# Side-chain swaps in a nanobody against PyrR

Our target was PyrR, the bifunctional pyr operon transcriptional regulator and uracil phosphoribosyltransferase, from Betaproteobacteria.

Target sequence: MTGNGEQGKAKAAGAAGHLMLDAEALYRELVQGVAALLGPASRLVGITSGGAWLAETRLPFDVNAAQVIVLDDVLYTGRTIRAVVNELFDYGRPASVKLAVLVDRGGRELPIQADFAAARVSVAASQSLALERDAAGAFAFELRARP

Starting nanobody (both chains numbered sequentially): QVQLVESGGGSVQAGGSLRLSCAASGNTLYILVYGWFRQAPGKEREGVAALNAYTGDTYYADSVKGRFTVSLDNAKNTVYLQMNSLKPEDTALYYCAALELVFNFGRSSHREKIYWGQGTQVTVSA

Backbone model:
Amino acid sequence: MTGNGEQGKAKAAGAAGHLMLDAEALYRELVQGVAALLGPASRLVGITSGGAWLAETRLPFDVNAAQVIVLDDVLYTGRTIRAVVNELFDYGRPASVKLAVLVDRGGRELPIQADFAAARVSVAASQSLALERDAAGAFAFELRARP
Amino acid sequence: QVQLVESGGGSVQAGGSLRLSCAASGNTLYILVYGWFRQAPGKEREGVAALNAYTGDTYYADSVKGRFTVSLDNAKNTVYLQMNSLKPEDTALYYCAALELVFNFGRSSHREKIYWGQGTQVTVSA
């Protein structure tokens, strides 16, 4: 499997290192996808670049076991997600853990997948994909060679 | 940026009804959930009802199920809380809230922002 599913795949730039992803449109898709995953016990957890927990988002009800939705911008190897899941279970017993990402770039090293991805792209292992703010202040994806 | 303005609070006798309104203005495109909270004197703020802005799913605290109904009028961008069969225990300051998904530039993470209204008092006398 190439990791290039027909649904949700965004058109990636070629070898020139330009990636033609509309980050604002993908962000709107992410909000809609996260909304579809929500339930009465859902908690949203964001991931920092260092793997630490960000501020937890809660629905207005305090319910039984948490149904955690982990949010990340780019899903790559899955290693960061595995670390986050391990940490979640150290804190408590969530009833479920789901993953929503803006972009699935392929290159998985673990059997981990997102429950929602706004876009799927193929990025070479020699490259990195980062979400940046452009000169106009809008969000954009940037494809760079890895050091 | 979203602003929320509540209205419709007041005094009513037990068994009566009230309808709260929450007018939302600004960019509501990224709002996931609208909610109603309440805070009685000496108690912590508690969730009363919530509505998923995209799916329309509704959620209620056990103490209000069957009596309260939350709804959204997209044309008016207004969230309602219909409160029927009111009890003295429903006396509280009621707040409208909106949960926005915010994506932080350059920090590889999401976070939420909750917008709150100023609150509207509901008083139910025995």
């Amino acid at each position: 499997m190439t990791g290039n599913g027909e649904q949700g795949k965004a058109k990636a730039a070629g070898a020139a290192g330009h990636l033609m992803l509309d980050a604002e449109a993908l962000y709107r898709e992410l909000v809609q996808g996260v909304a579809a995953l929500l339930g009465p016990a859902s908690r949203l957890v964001g991931i920092t670049s260092g793997g630490a927990w960000l501020a937890e988002t809660r629905l207005p009800f305090d319910v039984n076991a948490a149904q955690v939705i982990v949010l990340d911008d780019v899903l790559y190897t899955g290693r960061t997600i595995r670390a986050v899941v391990n940490e979640l279970f150290d804190y408590g017993r969530p009833a479920s853990v789901k993953l929503a990402v803006l972009v699935d770039r392929g290159g998985r090293e673990l059997p981990i997948q997102a429950d929602f991805a706004a876009a799927r792209v193929s990025v070479a292992a020699s490259q990195s994909l980062a979400l940046e703010r452009d000169a106009a202040g809008a969000f954009a994806f940037e494809l760079r060679a890895r050091p | 940026q979203v602003q929320l303005v509540e209205s419709g609070g007041g005094s009513v006798q037990a068994g009566g009804s009230l309808r709260l309104s929450c007018a939302a203005s600004g960019n509501t495109l990224y709002i996931l959930v609208y909610g109603w909270f309440r805070q009685a004197p000496g108690k912590e703020r508690e969730g009363v009802a919530a509505l998923n802005a995209y799916t329309g799913d509704t959620y209620y605290a056990d103490s209000v199920k069957g009596r309260f109904t939350v709804s959204l009028d997209n044309a008016k961008n207004t969230v309602y809380l219909q409160m029927n069969s009111l009890k003295p225990e429903d006396t509280a300051l009621y707040y409208c809230a909106a949960l926005e998904l915010v994506f932080n530039f350059g920090r590889s993470s999401h976070r939420e922002k909750i917008y709150w209204g100023q609150g509207t008092q509901v008083t139910v006398s025995a």

All structures and changes in binding here came from prediction, and none from measurement.

## 1. L32W

We began with L32W in CDR1, and the modelled interaction got weaker. The leucine had rested against V31, V34 and A35, a hydrophobic patch on a target helix. With tryptophan, the nanobody had no reliable placement. The large, rigid indole was probably too much for that spot, and the starting design remained the incumbent, our best so far.

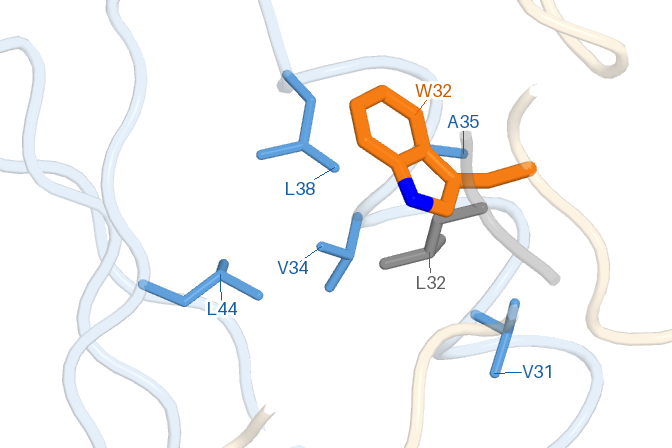
The L32W swap beside target V31, V34 and A35, with the old side chain gray, the new one orange and target residues blue. Here and below, any dashes link polar atoms that lie close in one sampled model; only those that persist from model to model count as bonds in the text.

## 2. V102Y/E112L

Next came V102Y/E112L in CDR3, which left the modelled interaction about the same. Tyrosine only grazed target Y27, as valine had. Leucine at 112 kept the glutamate's contact with target T57 and added L44 and L71, while binder F105 lost target R133. Those extra hydrophobic contacts brought no net benefit, so we kept the incumbent.

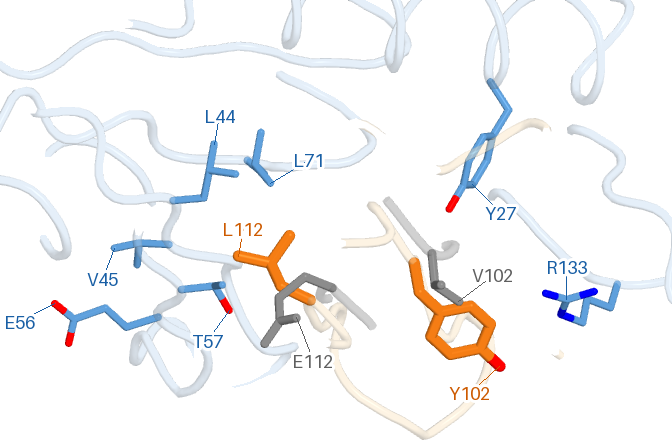
V102Y and E112L with target Y27, L44, T57 and L71.

## 3. L99R/S109R

With L99R/S109R, also in CDR3, the modelled interaction weakened. Binder L99 had leaned on target T57, and S109 had brushed I47, T48 and L54. The variant could not be placed with confidence. Long, charged side chains may have fitted poorly among these uncharged neighbours, though either arginine could have been responsible. We dropped both.

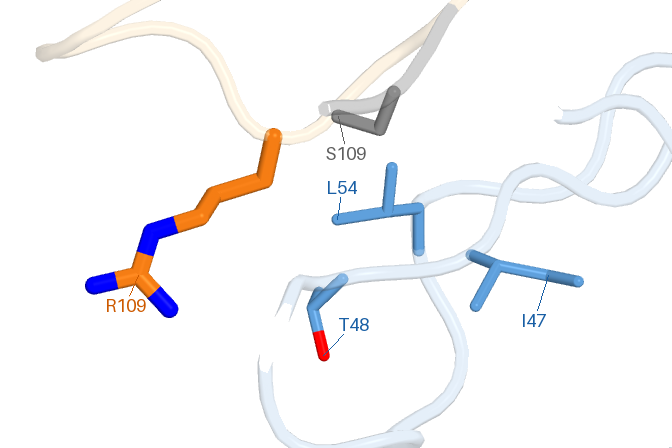
S109R near target I47, T48 and L54, with the variant overlaid on the earlier pose.

## 4. F105V/S108G

The CDR3 pair F105V/S108G made little difference to the modelled interaction. Phenylalanine had lain against target R133 and F139, whereas valine met L131 and E132. Glycine, like the serine before it, only skimmed target T48 and S49. Apparently this design could manage without a ring at 105, but the incumbent stayed.

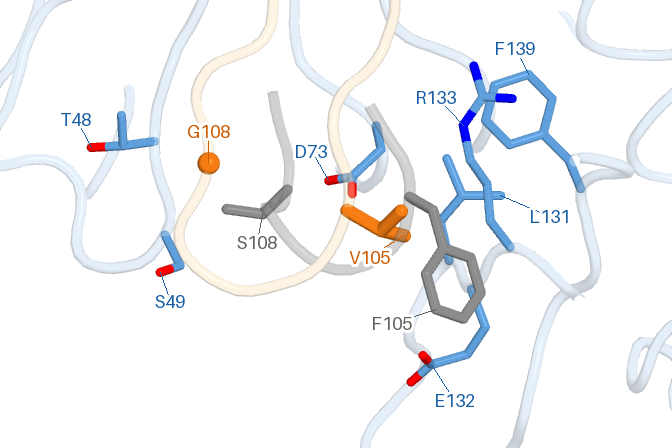
F105V and S108G with target T48, S49, L131, E132, R133 and F139.

## 5. N52D

A single CDR2 swap, N52D, weakened the modelled interaction. The asparagine had made a hydrogen bond to the backbone of target A35, and the aspartate variant had no convincing pose. Why would so similar a shape matter? Asparagine can donate a hydrogen bond to a backbone carbonyl, and charged aspartate cannot, which was the likely problem. We kept N52.

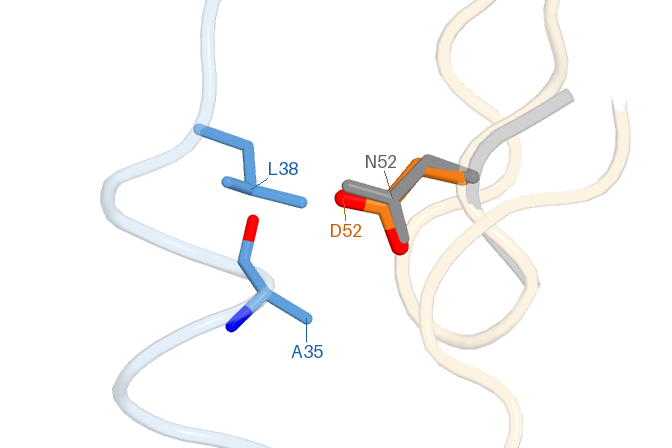
N52D beside target A35 and L38.

## 6. L101E/F105Q

For L101E/F105Q in CDR3, the modelled interaction was far weaker, and the variant was discarded. Binder L101 had nestled against target Y27, L30 and V31, with its backbone hydrogen-bonded to Y27, while F105 had touched R133 and F139. No dependable pose remained. Burying a charge against the hydrophobic helix face was a plausible cause, but the glutamine may have contributed.

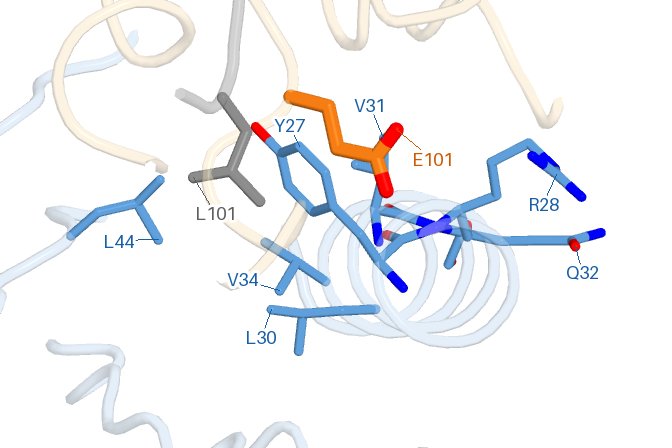
L101E near target Y27, L30 and V31, with the variant superimposed on the earlier pose.

## 7. Y30E/V33A

Back in CDR1, Y30E/V33A gave a weaker modelled interaction. Binder Y30 had covered target Y27, R28 and V31, and V33 had touched L59. The variant's position on the target was uncertain. Glutamate would offer little of the ring's broad packing surface, although this pair alone could not tell us which swap mattered. Neither was kept.

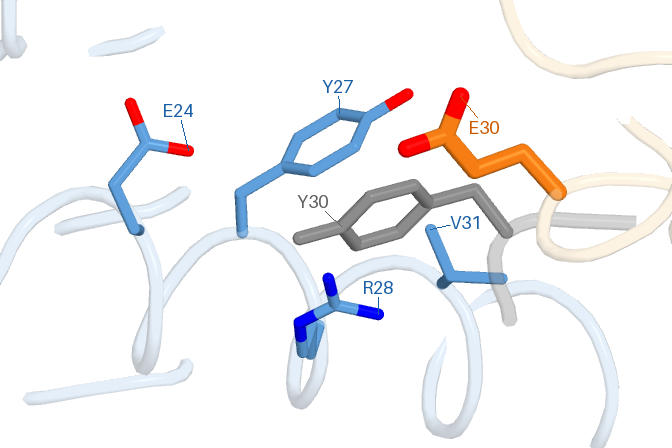
Y30E among target E24, Y27, R28 and V31.

## 8. L99I/F105L

The modelled interaction held roughly steady with L99I/F105L in CDR3. Isoleucine lost the leucine's contact with target T57. Leucine at 105 retained target R133 and F139 and added L131 and E132, and binder R107 gained a hydrogen bond to target S49. Position 105 again seemed to accept an aliphatic side chain, and the incumbent stood.

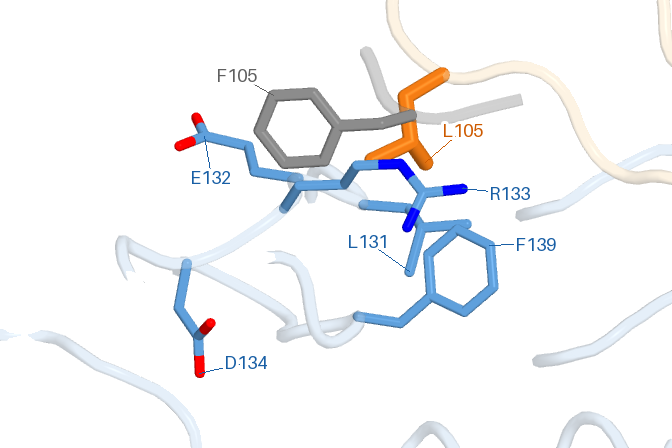
F105L against target L131, E132, R133 and F139.

## 9. N104I/S109M

Another CDR3 variant, N104I/S109M, was essentially neutral for the modelled interaction. Neither side chain at 104 had a consistent partner on the target. Methionine settled against target T48, which serine had only brushed. So a longer, uncharged side chain could be accommodated at 109, but we had no gain to carry forward.

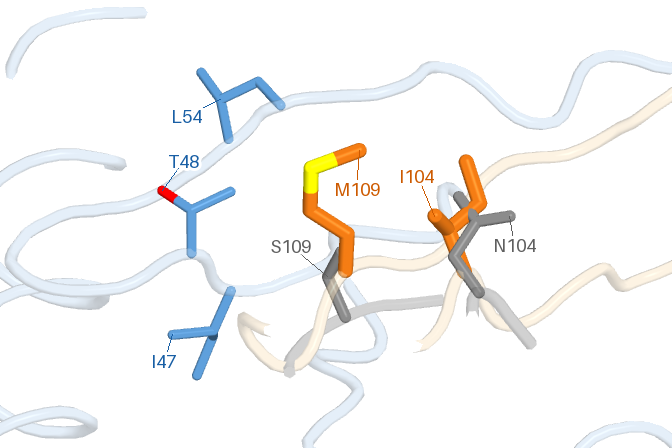
N104I and S109M, shown with target I47, T48 and L54.

## 10. Y54V/E112D

Y54V/E112D, spanning CDR2 and CDR3, strengthened the modelled interaction and became the incumbent. Valine kept the tyrosine's contacts with target Q32 and A35 while giving up V31. Aspartate still touched target T57, now with a hydrogen bond, and also met L44. The shorter acid may have been better positioned, or the smaller residue may have suited the helix; we could not separate them.

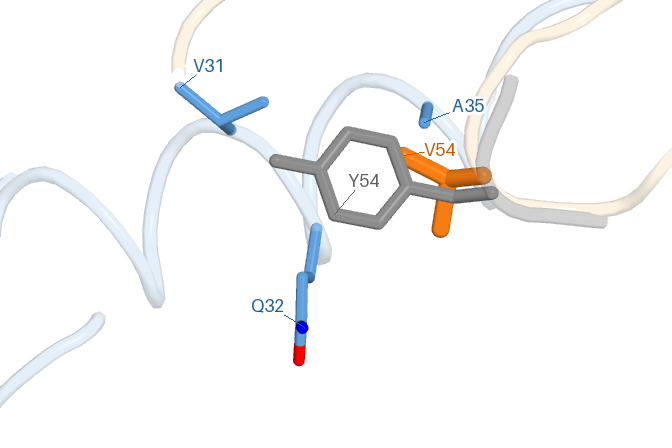
Y54V beside target V31, Q32 and A35.

## 11. V33A/S109T

On that background, V33A/S109T in CDR1 and CDR3 made the modelled interaction stronger, and both swaps were carried forward. Valine had been touching target L59 and P60, whereas alanine merely grazed L38. Serine had sat against target T48, while threonine only brushed T48 and W53. Binder Y30 also lost target R28.

These thinner contacts did not explain the gain. Still, alanine at 33 was tolerable here, which pointed tentatively to Y30E as the trouble in variant 7.

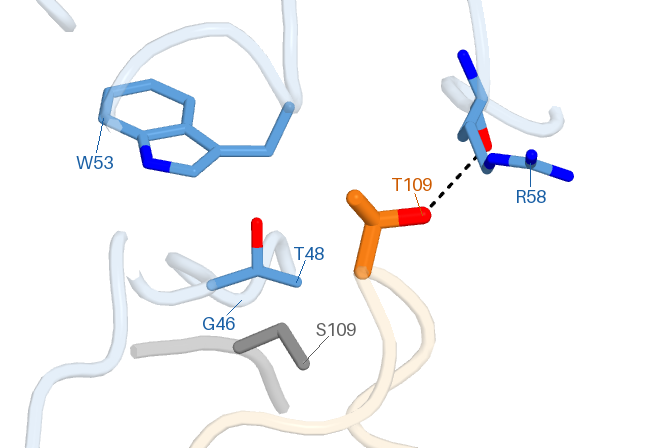
S109T near target T48 and W53, with the old binder overlaid on the new pose.

## 12. R107K

The conservative CDR3 swap R107K left the modelled interaction practically unchanged. Arginine had been in only glancing contact with target T48, and lysine lightly touched T48 and S49. Both kept a positive charge at what looked like the interface's edge. The incumbent retained its arginine.

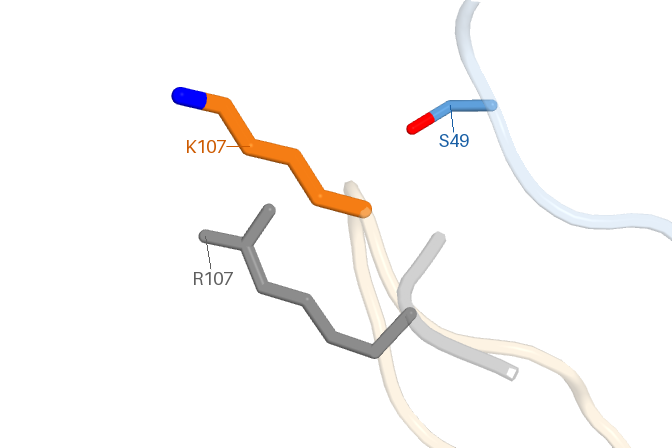
R107K near target S49.

## 13. Y30F/V102L

The modelled interaction grew weaker with Y30F/V102L, in CDR1 and CDR3. Phenylalanine preserved the contacts with target Y27 and V31 and regained R28. The new leucine made a backbone hydrogen bond to target Y27, which valine had only skimmed.

Further along, binder F103 lost target D73, and F105 traded target L102 and F139 for D73. That rearrangement or the missing tyrosine hydroxyl might have been the cost. We adopted neither swap.

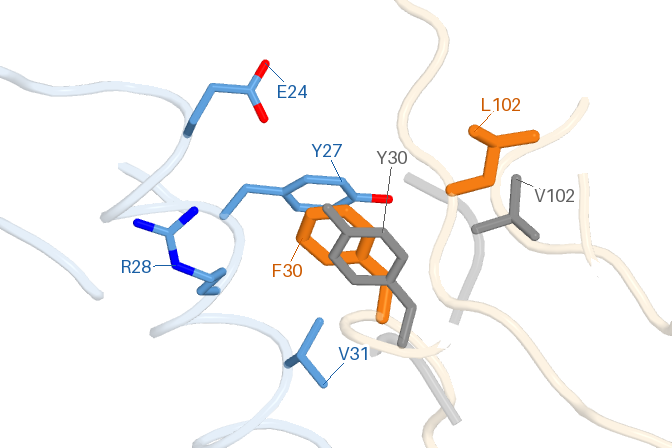
Y30F and V102L with target E24, Y27, R28 and V31.

## 14. Y30I

Y30I, alone in CDR1, made the modelled interaction much weaker. Tyrosine had lain across target Y27 and V31, and with isoleucine no trustworthy pose emerged. Hydrophobicity by itself was evidently insufficient. All the replacements tried at 30 were consistent with a preference for tyrosine's flat ring and hydroxyl together, though only this one was tested in isolation. Y30 stayed.

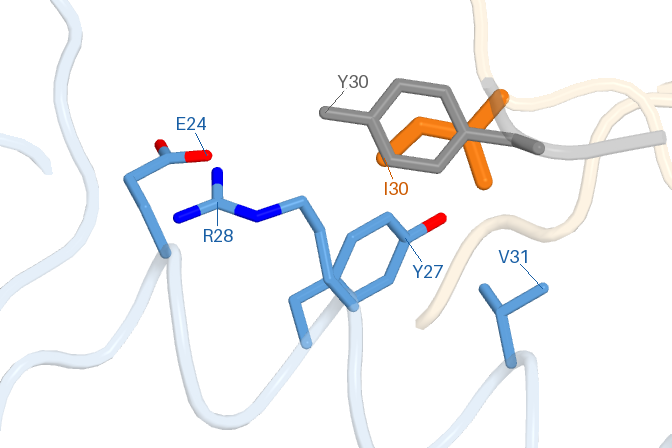
Y30I among target E24, Y27, R28 and V31.

## 15. H110F

With H110F in CDR3, the modelled interaction got stronger, giving us a new incumbent. By this stage the histidine had no stable target contact. Phenylalanine reached target Y27, L30, L71, D72, D73 and L102, and the pose shifted. A less polar ring probably suited this largely hydrophobic site between helix and strand.

Meanwhile, binder F103 moved from target L30, D72 and L102 to L131 and F139, and binder Y30 gained a hydrogen bond to target E24.

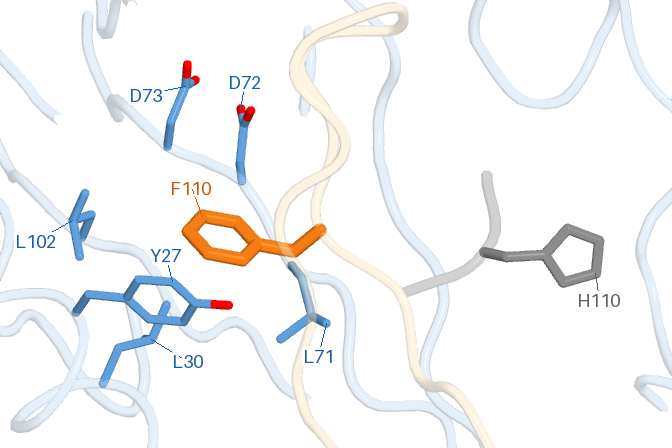
H110F among target Y27, L30, L71, D72, D73 and L102, with the old binder superimposed on the new pose.

## 16. V102I

V102I in CDR3 strengthened the modelled interaction and was kept. Isoleucine, like valine, scarcely touched target Y27, but its neighbours adjusted. Binder L101 exchanged packing on target Y27 for V34, F103 exchanged F139 for target L102, and F105 exchanged E132 for A23. The benefit was therefore probably indirect, perhaps through the shape of the loop.

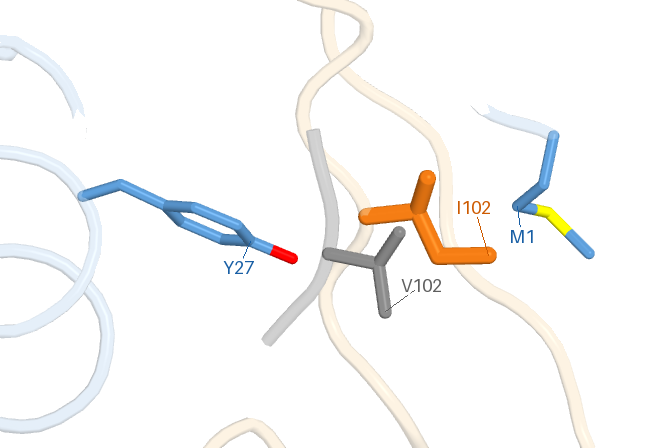
V102I with target M1 and Y27.

## 17. F103I

F103I, next door in CDR3, left the modelled interaction far weaker. Isoleucine kept the backbone hydrogen bond and packing with target Y27, but met F139 in place of target L102 and L131. Binder L101 lost target V34 and F105 lost A23 and E24, though both, along with F110, picked up other contacts. The ring's reach seemed important for seating the loop, so we kept phenylalanine.

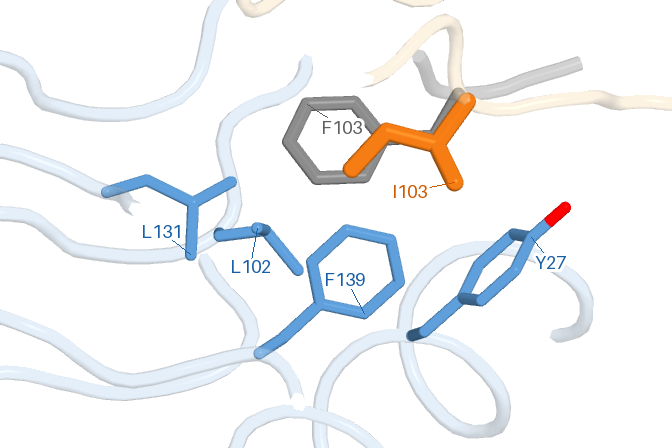
F103I among target Y27, L102, L131 and F139.

## What the predictions favored

The best design overall was variant 16, carrying V33A/Y54V/V102I/S109T/H110F/E112D. Its modelled interaction was far stronger than the starting nanobody's, and its interface was predicted with confidence.

Final sequence: QVQLVESGGGSVQAGGSLRLSCAASGNTLYILAYGWFRQAPGKEREGVAALNAVTGDTYYADSVKGRFTVSLDNAKNTVYLQMNSLKPEDTALYYCAALELIFNFGRSTFRDKIYWGQGTQVTVSA

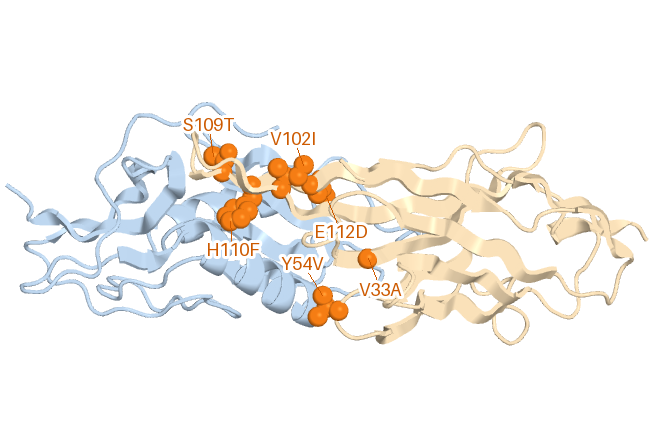
The final complex, with the target pale blue, the binder pale orange and side chains that differ from the start as orange spheres.

So what did this target want? Along its helix, from E24 to A35, the predictions favored tyrosine at binder position 30, packing on the surface and hydrogen-bonding to E24. They favored leucines at 32 and 101 against the hydrophobic face, and a hydrogen-bond donor, N52, for the backbone of target A35.

Beside the helix, they favored phenylalanines at binder positions 103 and 110, reaching target L102 and the strand residues L131 and L71, with the backbones of 101 and 103 bonded to target Y27. Isoleucine was preferred to valine at binder 102. Position 105 accepted smaller hydrophobic residues in early variants, while 104 and 107 seemed peripheral. The swaps at 33, 54, 109 and 112 helped as pairs, with individual credit unresolved.

The predictions argued against tryptophan at binder 32, aspartate at 52, and isoleucine in place of the rings at 30 or 103. Less certainly, since these came in pairs, they also disfavored new charges at 30, 99, 101 and 109.